Our target was a heavy-metal-associated domain-containing protein from Bacillaceae: MTEELTLYIKEAVDRSSIQNLESLLLKLNGVERALVDTQDGEVKITYDTNRISSTDVEETIRQNGFYLS

We began from this antibody Fv: VH: QVQLQQSGPEVVKPGASVKMSCKASGYNFRVYQTHWVRQKPGQGLDWIGYILPIADFIDYDEKFKGKATLTSDTSTSTAYMELSSLRSEDTAVYYCARLNMGPGGPNGFDYWGQGTLVTVSS VL: DIVMTQSPDSLAVSLGERVTMNCKSSQSVYSSHFKRNLLAWYQQKPGQSPKLLIYWASTRASGVPDRFSGSGSGTDFTLTISSVQAEDVAVYYCQQSGKGYTFGGGTKLEIK

Modelled complex:
């Protein structure tokens, strides 16, 4: 089943950091789409709930150097 | 309590392969990078590579490409390293370690396994 | 690749003395993304696994005694033990994680 998760990262991020985050998210098994808005830090993630949980997505983001709000 | 438990020592002949394990407990194994480090007898620490189980991220130091193969099994929270075509200079203790990365950056390897001694003897 | 050079290779001191050891990288280990120097120090006692002491050049890891401190920036870093104790006999390694993961060659600390 496909769902959408919206998260916000707290720190101001540069373009290379955003590219790294999007690349990481798209490599997660079960993530279909990931978009980071450079202006407000919004992260929209489309994922398959049968393959990955929203908790695992959130923890992966934190464990790779981003604060979530 | 975070713990990394490694498989027992191996004694093998030149040309053989060995596959060692690193079983994690006390944390969400699949979202942390697990790193591997070699220490030859009486020598320093050599970084080998890492695996991030939840993603298809595996990276190796250049000198270990083709020598080491990293895999994991998330259902058992276990990381594996296979070393191939072993020679006497591959005799070493091999550690697994967890990278702790916070929002402020990598906080270092905060937990280490006890090490797996691999002895390659003719 | 970044080369990490530690000095001295070894030193012997009396109990209670202040000890300083150095780590130099061939390139800056400062991260503009994290706004930190990505340098860690590890202690490896005889027969044991390494133990994290310091990260981000100067931040003490949890449970590490106050006598251990780190300083430096860019390419030059220092680990200081303010009053050496018998249990501090070990090899100390620096490690950068700015570009790959590279350890220095180690500094061996002995008590004379």
């Amino acid at each position: 089943m496909t769902e959408e998760l919206t998260l916000y990262i707290k720190e101001a991020v540069d373009r290379s950091s955003i590219q790294n985050l999007e690349s990481l998210l798209l490599k997660l098994n079960g993530v279909e789409r990931a978009l980071v808005d450079t202006q407000d830090g919004e992260v929209k993630i489309t994922y398959d709930t049968n393959r990955i949980s929203s908790t695992d997505v959130e923890e992966t983001i934190r464990q790779n150097g981003f604060y979530l709000s | 309590q975070v713990q990394l438990q490694q498989s027992g020592p191996e004694v093998v002949k030149p040309g053989a392969s060995v596959k060692m394990s690193c079983k994690a407990s006390g944390y969400n194994f699949r979202v942390y990078q697990t790193h591997w480090v070699r220490q030859k007898p009486g020598q320093g620490l050599d970084w080998i590579g890492y695996i991030l189980p939840i993603a298809d991220f595996i990276d190796y130091d250049e000198k270990f490409k083709g020598k080491a193969t990293l895999t994991s099994d998330t259902s058992t929270s276990t990381a594996y390293m296979e070393l191939s075509s072993l020679r006497s200079e591959d005799t070493a203790v091999y550690y697994c370690a967890r990278l702790n990365m916070g929002p402020g950056g990598p906080n270092g390897f905060d937990y280490w396994g006890q090490g797996t001694l691999v002895t390659v003897s003719s | 690749d970044i080369v990490m050079t530690q000095s001295p290779d070894s030193l012997a001191v009396s109990l209670g003395e202040r000890v300083t050891m150095n780590c130099k990288s061939s390139q800056s280990v400062y991260s503009s993304h994290f706004k930190r120097n990505l340098l860690a120090w590890y202690q490896q006692k005889p027969g044991q696994s390494p133990k994290l002491l310091i990260y981000w050049a100067s931040t003490r890891a949890s449970g590490v005694p106050d006598r251990f401190s780190g300083s430096g920036s860019g390419t030059d870093f220092t680990l200081t033990i303010s009053s050496v104790q018998a249990e501090d006999v070990a090899v100390y390694y620096c490690q950068q994680s700015g570009k790959g993961y590279t350890f220095g060659g180690g500094t061996k600390l002995e008590i004379k």

The site took in helical residues S17, L24, K27, D56, E59, T60, R62, Q63 and N64, and loop residues A12, D14, L28, N29, I52, G65, F66 and Y67. Antibody residues are marked HC or LC, for heavy or light chain, and numbered sequentially along each chain. Unmarked residues belong to the target.

Every structure here was computed, and every verdict on binding came from a predicted interface rather than a measurement. Each step modified the incumbent, the best design so far. At the outset that was the starting Fv, which had no reliable placement on the target.

## Step 1: HC I54S, HC P103F and LC F34W

With HC I54S in CDR-H2, HC P103F in CDR-H3 and LC F34W in CDR-L1, predicted binding was weaker. One hydrophobic side chain became small and polar, while the others grew into large aromatics. Neither design docked convincingly, so contacts could not explain the difference.

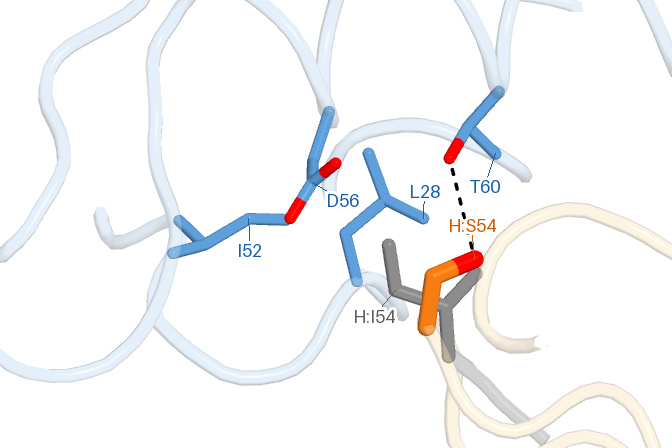
HC I54S near target L28, I52, D56 and T60, with the old side chain gray, the new one orange and target residues blue. These views use one predicted model apiece and draw its polar contacts as dashes; the description keeps to bonds found in a majority of the models.

## Step 2: HC A55V

HC A55V, in CDR-H2, weakened predicted binding. Valine added branched bulk beside the backbone, but with the pose still uncertain we could not say what it encountered.

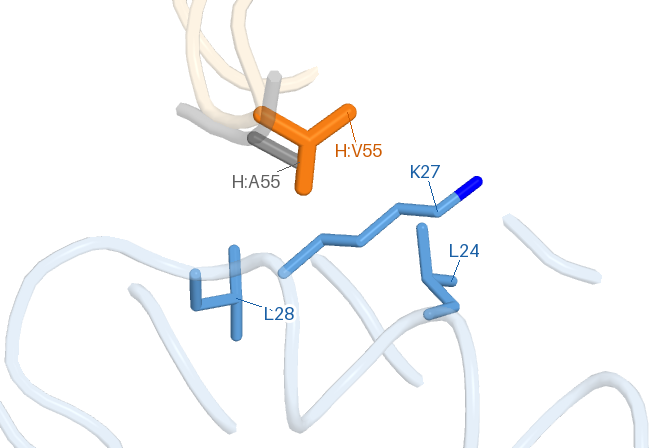
HC A55V near target L24, K27 and L28.

## Step 3: HC N100Y

HC N100Y, in CDR-H3, made predicted binding stronger and gave us a new incumbent. The antibody now had a credible pose, although the tyrosine only grazed Q63. So little contact hardly explained the gain; the ring may instead have helped shape its own loop.

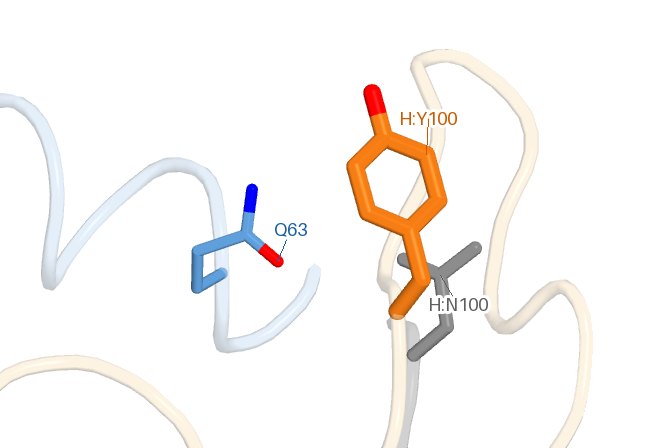
HC N100Y beside target Q63.

## Step 4: HC I54V, HC P103E and HC G104D

Combining HC I54V in CDR-H2 with HC P103E and HC G104D in CDR-H3 gave weaker predicted binding. HC I54 had nestled against L28, I52, D56 and T60, with a backbone hydrogen bond to N29. HC P103 had rested on Y67, to which both it and HC G104 made backbone hydrogen bonds. The variant had no dependable pose. Trimming a hydrophobic contact or putting adjacent acids beside an aromatic ring could each have contributed.

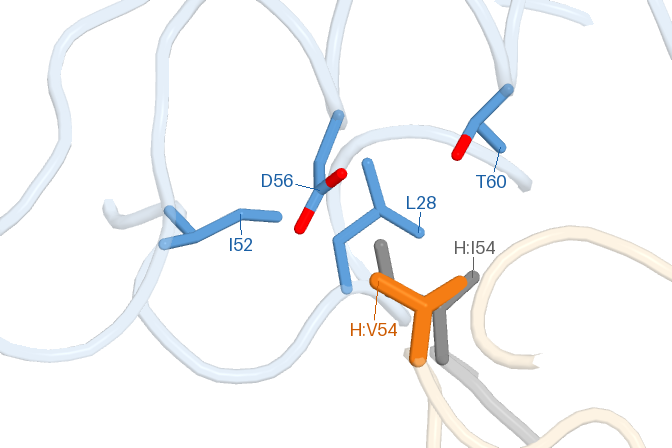
HC I54V among target L28, I52, D56 and T60.

## Step 5: HC Y32Q, HC I54Y and HC M101H

HC Y32Q in CDR-H1, HC I54Y and HC M101H in CDR-H3 left predicted binding far weaker. HC Y32 had leaned on Q63, while HC M101 had lain along Q63, N64 and G65, its backbone bonded to Q63. The docking became uncertain. Tyrosine may have been too bulky for the isoleucine's place by L28 and I52, but the fit around Q63 had been altered too.

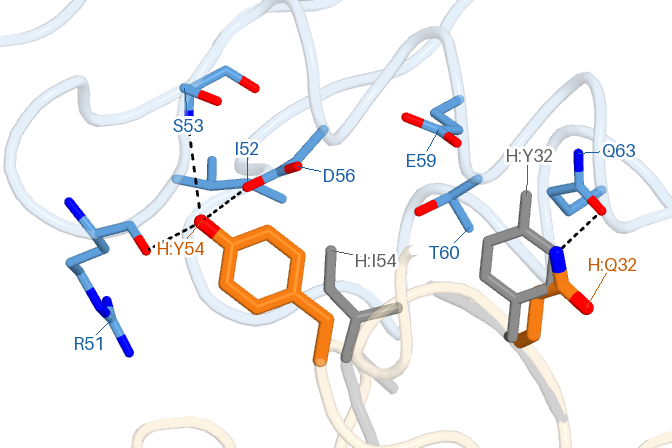
HC I54Y and HC Y32Q with target I52, D56, E59, T60 and Q63.

## Step 6: HC V31Q, HC Y32T and HC A55M

Next came HC V31Q and HC Y32T in CDR-H1, with HC A55M, and predicted binding weakened. HC V31 had sat against D56, E59 and T60, HC Y32 against Q63, and HC A55 against K27. No clear pose survived. Two compact side chains had lengthened and a ring had gone, plausibly spoiling the fit against the helices.

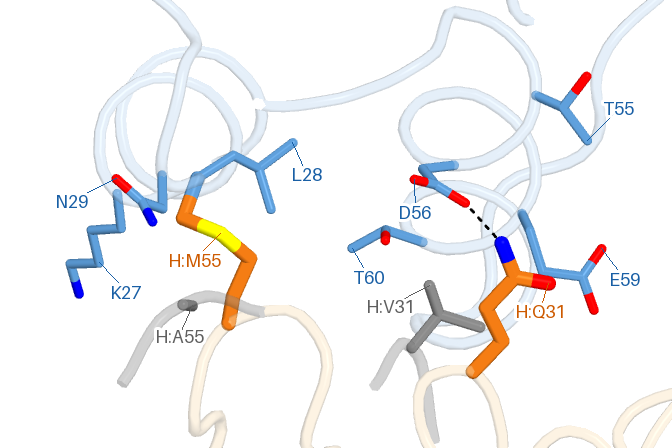
HC V31Q and HC A55M near target K27, L28, D56, E59 and T60.

## Step 7: LC H33F

LC H33F, in CDR-L1, resulted in weaker predicted binding. The histidine had hydrogen-bonded to S17 and the backbone of G65 while touching F66. Phenylalanine offered a ring without polar atoms, and the variant could not be placed reliably. Those hydrogen bonds probably mattered.

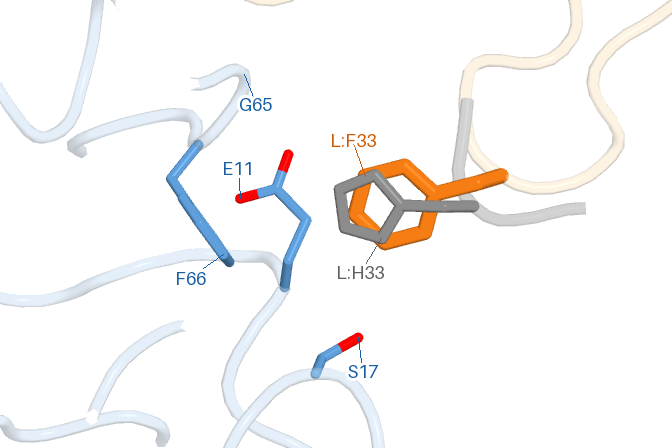
LC H33F near target S17, G65 and F66.

## Step 8: HC G102Y and HC G108A

HC G102Y and HC G108A, both in CDR-H3, made predicted binding far stronger, and the pair entered the incumbent. Neither glycine had held a steady contact. HC Y102 now spread across E59, R62 and Q63, with a backbone hydrogen bond to Q63, while HC A108 stayed off the target.

Nearby, the backbone of HC L99 gained a bond to Q63, and HC P103 reached R62. HC M101 exchanged its packing against N64 and G65 for a backbone bond with G65. Long polar side chains offer carbon stems that an aromatic ring can cover, so the tyrosine was the likelier contributor, though replacing either glycine might have steadied the loop.

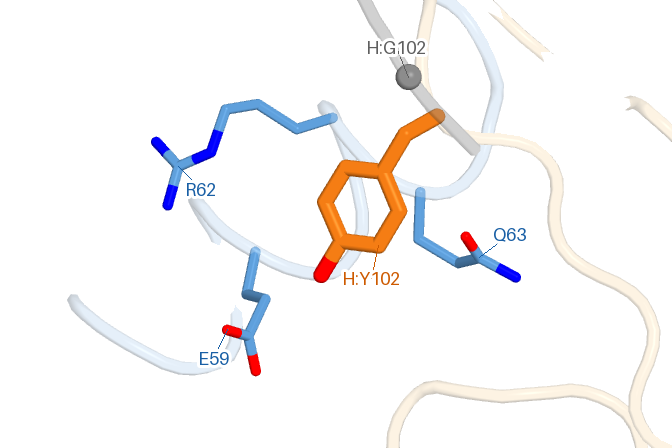
HC G102Y against target E59, R62 and Q63.

## Step 9: HC R30Y, HC F57L and LC G98E

With HC R30Y in CDR-H1, HC F57L in CDR-H2 and LC G98E in CDR-L3, predicted binding grew stronger, and all three were carried forward. HC R30 had formed a salt bridge with D56, whereas the tyrosine merely brushed N29 and D56. HC L57 kept the contact with K27, and LC position 98 remained without a steady partner.

HC V31 gained contact with D56, but HC Y102 lost E59 and HC P103 lost R62. These shifts did not explain the improvement, although they suggested that the salt bridge was dispensable.

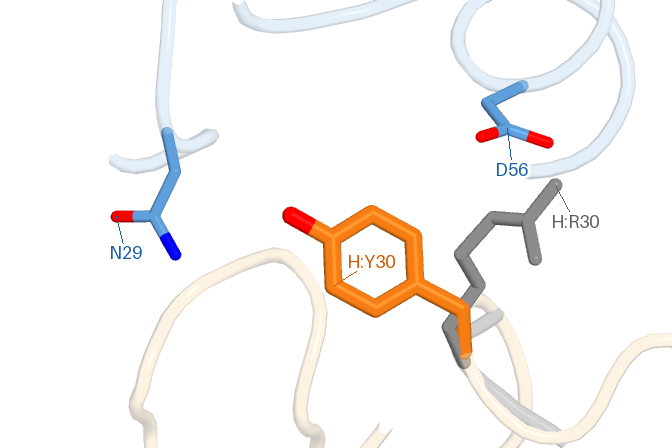
HC R30Y beside target N29 and D56.

## Step 10: HC A55W, HC L57E and HC P103Y

HC A55W, HC L57E and HC P103Y together produced far weaker predicted binding. HC A55 had fitted against K27 and L28, HC L57 against K27, and HC P103 along G65, F66 and Y67. The pose became unreliable. Glutamate might have paired with K27, but any benefit was presumably outweighed by large rings replacing compact residues.

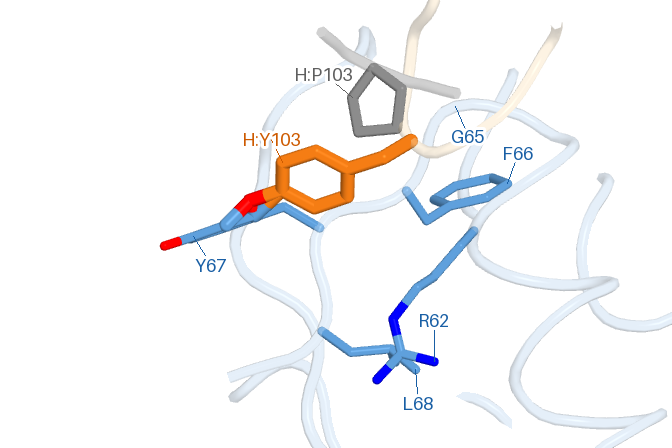
HC P103Y near target R62, G65, F66 and Y67.

## Step 11: LC H33F

We tried LC H33F on the newer incumbent, and predicted binding came out weaker. This time the pose held. Phenylalanine kept contact with S17, G65 and F66 and added V13, but lost the histidine's hydrogen bonds to S17 and the N64 backbone. LC S32 also lost its bond to D14, while HC P103 regained R62. Extra nonpolar contact apparently could not repay the lost polar ones.

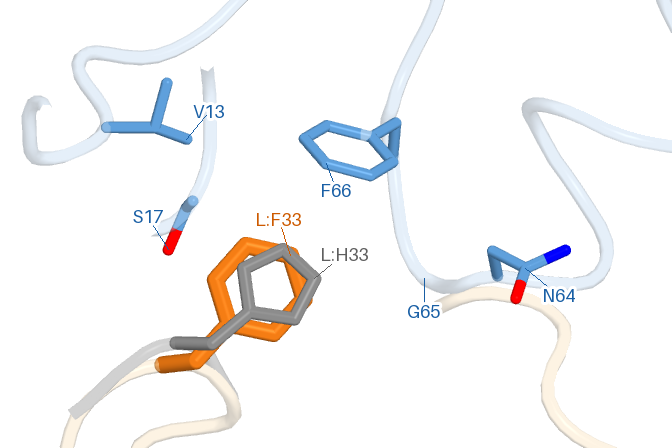
LC H33F among target V13, S17, N64, G65 and F66.

## Step 12: HC F109Y and LC H33F

Pairing HC F109Y in CDR-H3 with LC H33F also weakened predicted binding. HC position 109 had no steady target contact with either ring, and the other changes matched the previous step. The added hydroxyl seemed to offer nothing that made up for the histidine.

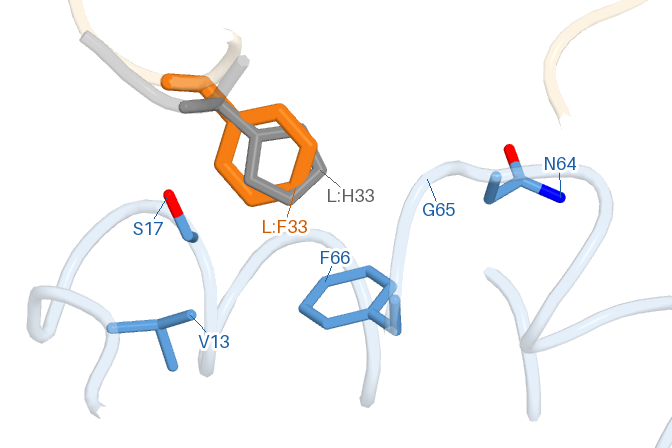
LC H33F with target V13, S17, N64, G65 and F66.

## Step 13: HC D56N, HC Y102G and LC F34L

After HC D56N in CDR-H2, HC Y102G and LC F34L, predicted binding was far weaker. The hydrogen bond from HC D56 to N29 faded to a light touch, and LC L34 lacked the phenylalanine's contact with G65. HC G102 only skimmed R62, Q63 and G65.

HC L99, HC M101 and HC position 102 all lost their backbone bonds to Q63, although HC Y32 and HC Y100 engaged that residue more and HC P103 met R62. This fitted the idea that HC Y102 organized the loop, without isolating its role.

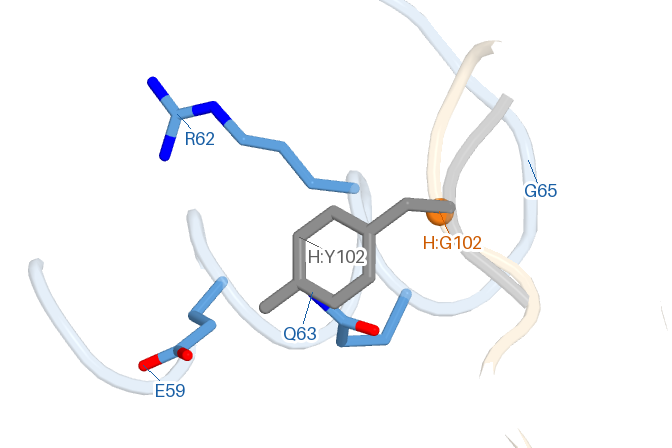
HC Y102G near target E59, R62, Q63 and G65.

## Step 14: HC Y30N, HC I54L and LC S32G

HC Y30N, HC I54L and LC S32G in CDR-L1 led to weaker predicted binding. HC position 30 remained marginal, and leucine preserved the isoleucine's contacts with L28, N29, I52 and D56. Glycine, however, had no hydroxyl to offer D14, and HC D56 lost its bond to N29. Those missing hydrogen bonds were a plausible cause, though leucine's different shape could also have counted.

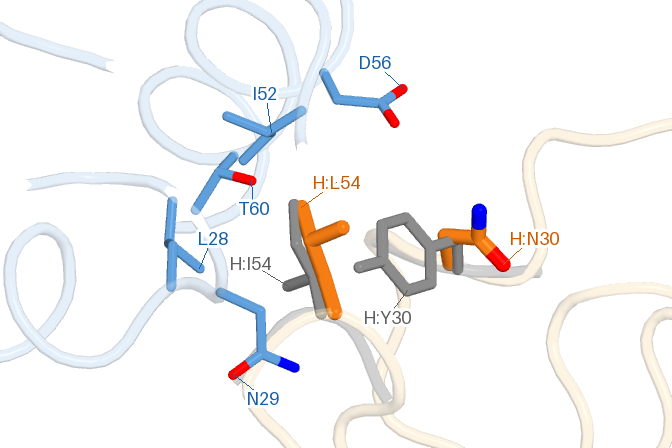
HC I54L and HC Y30N with target L28, N29, I52 and D56.

## Step 15: HC N28W, HC Q33E and HC A55V

Introducing HC N28W and HC Q33E in CDR-H1, alongside HC A55V, made predicted binding far weaker. HC N28 had hydrogen-bonded to D56 and E59, HC Q33 had lightly touched Q63, and HC A55 had adjoined K27 and L28. No trustworthy pose remained. Tryptophan was probably a poor stand-in for a small amide between acids, but the added charge could also have hurt, and the valine had been unfavorable alone in step 2.

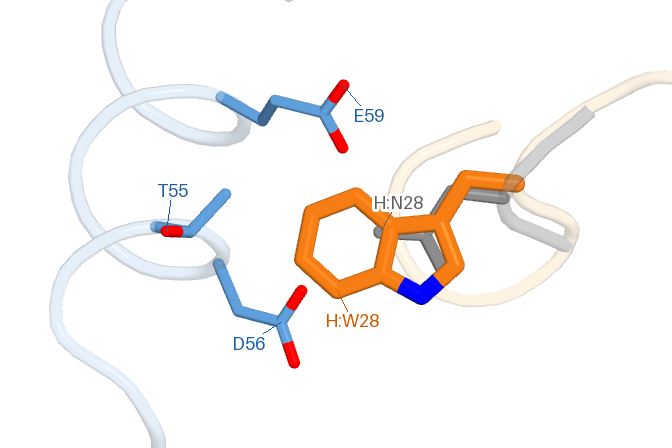
HC N28W near target T55, D56 and E59, with the variant laid onto the earlier design's pose.

## Step 16: HC M101K

HC M101K left predicted binding essentially unchanged, and the incumbent kept its methionine. Lysine retained the backbone bonds to Q63 and G65, still lay against Q63, and added N64. HC P103 picked up R62, while LC H33 lost its N64 bond and G65 contact. The position seemed to work through its backbone and a long, flexible side chain, which both residues supplied.

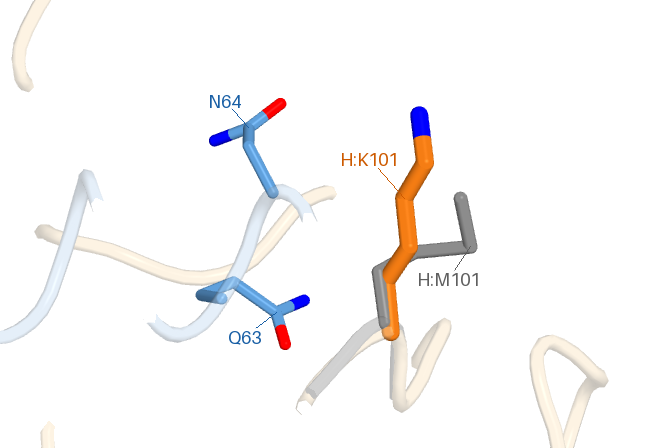
HC M101K beside target Q63 and N64.

## Step 17: HC D56W and HC G104N

With HC D56W and HC G104N, predicted binding became far weaker. The aspartate's hydrogen bond to N29 and the glycine's slight contact with Y67 disappeared, and neither replacement found a steady partner. HC I54 also lost a backbone bond to N29, and LC H33 lost contact with G65. Disruption around N29 was one possible cause, and reduced backbone freedom in CDR-H3 another.

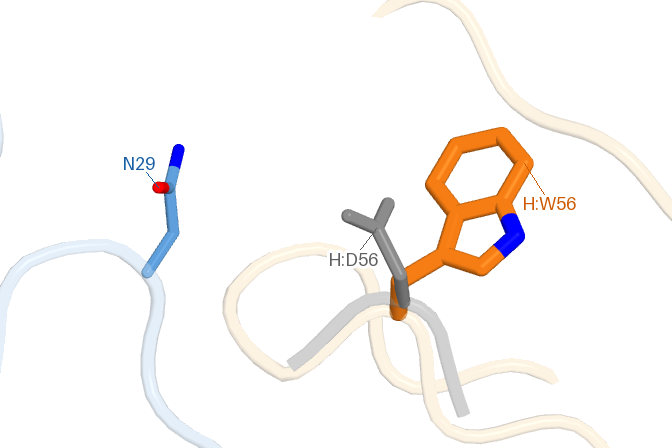
HC D56W near target N29.

## The resulting design

The best design was the incumbent from step 9: VH: QVQLQQSGPEVVKPGASVKMSCKASGYNFYVYQTHWVRQKPGQGLDWIGYILPIADLIDYDEKFKGKATLTSDTSTSTAYMELSSLRSEDTAVYYCARLYMYPGGPNAFDYWGQGTLVTVSS VL: DIVMTQSPDSLAVSLGERVTMNCKSSQSVYSSHFKRNLLAWYQQKPGQSPKLLIYWASTRASGVPDRFSGSGSGTDFTLTISSVQAEDVAVYYCQQSEKGYTFGGGTKLEIK

It carried HC R30Y, HC F57L, HC N100Y, HC G102Y, HC G108A and LC G98E. Its predicted binding was far stronger than at the start, and its interface was modelled with confidence.

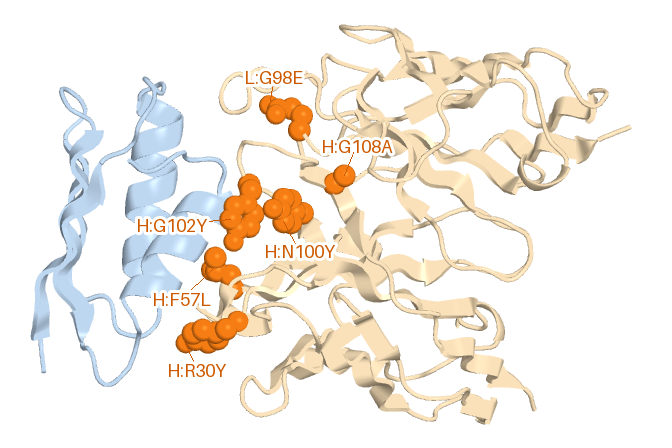
The whole final complex, with the target pale blue, the binder pale orange and side chains differing from the start shown as orange spheres.

So what did this target want? The predictions favored a CDR-H3 that offered backbone hydrogen bonds to Q63 and G65, with tyrosine at HC 102 covering R62 and Q63 and HC Y32 flanking Q63. They also favored tyrosine at HC 100, a long methionine or lysine at HC 101, and a compact proline at HC 103 along G65, F66 and Y67.

Around K27, L28 and I52, they favored modest hydrophobic residues: HC I54, HC A55 and HC L57. HC V31 supplied similar packing against D56 and E59. Polar target groups were matched by HC N28 at D56 and E59, HC D56 at N29, LC S32 at D14, and LC H33 at S17 and the N64 backbone, with LC F34 resting against G65.

The clearest things to avoid, each tested alone, were valine at HC 55 and phenylalanine at LC 33. Changes to HC 54, HC 56 and HC 103 were disfavored too, though only in combinations. Overall, the predictions favored adding aromatic surface where CDR-H3 had room, while preserving the close-fitting residues and hydrogen bonds around it.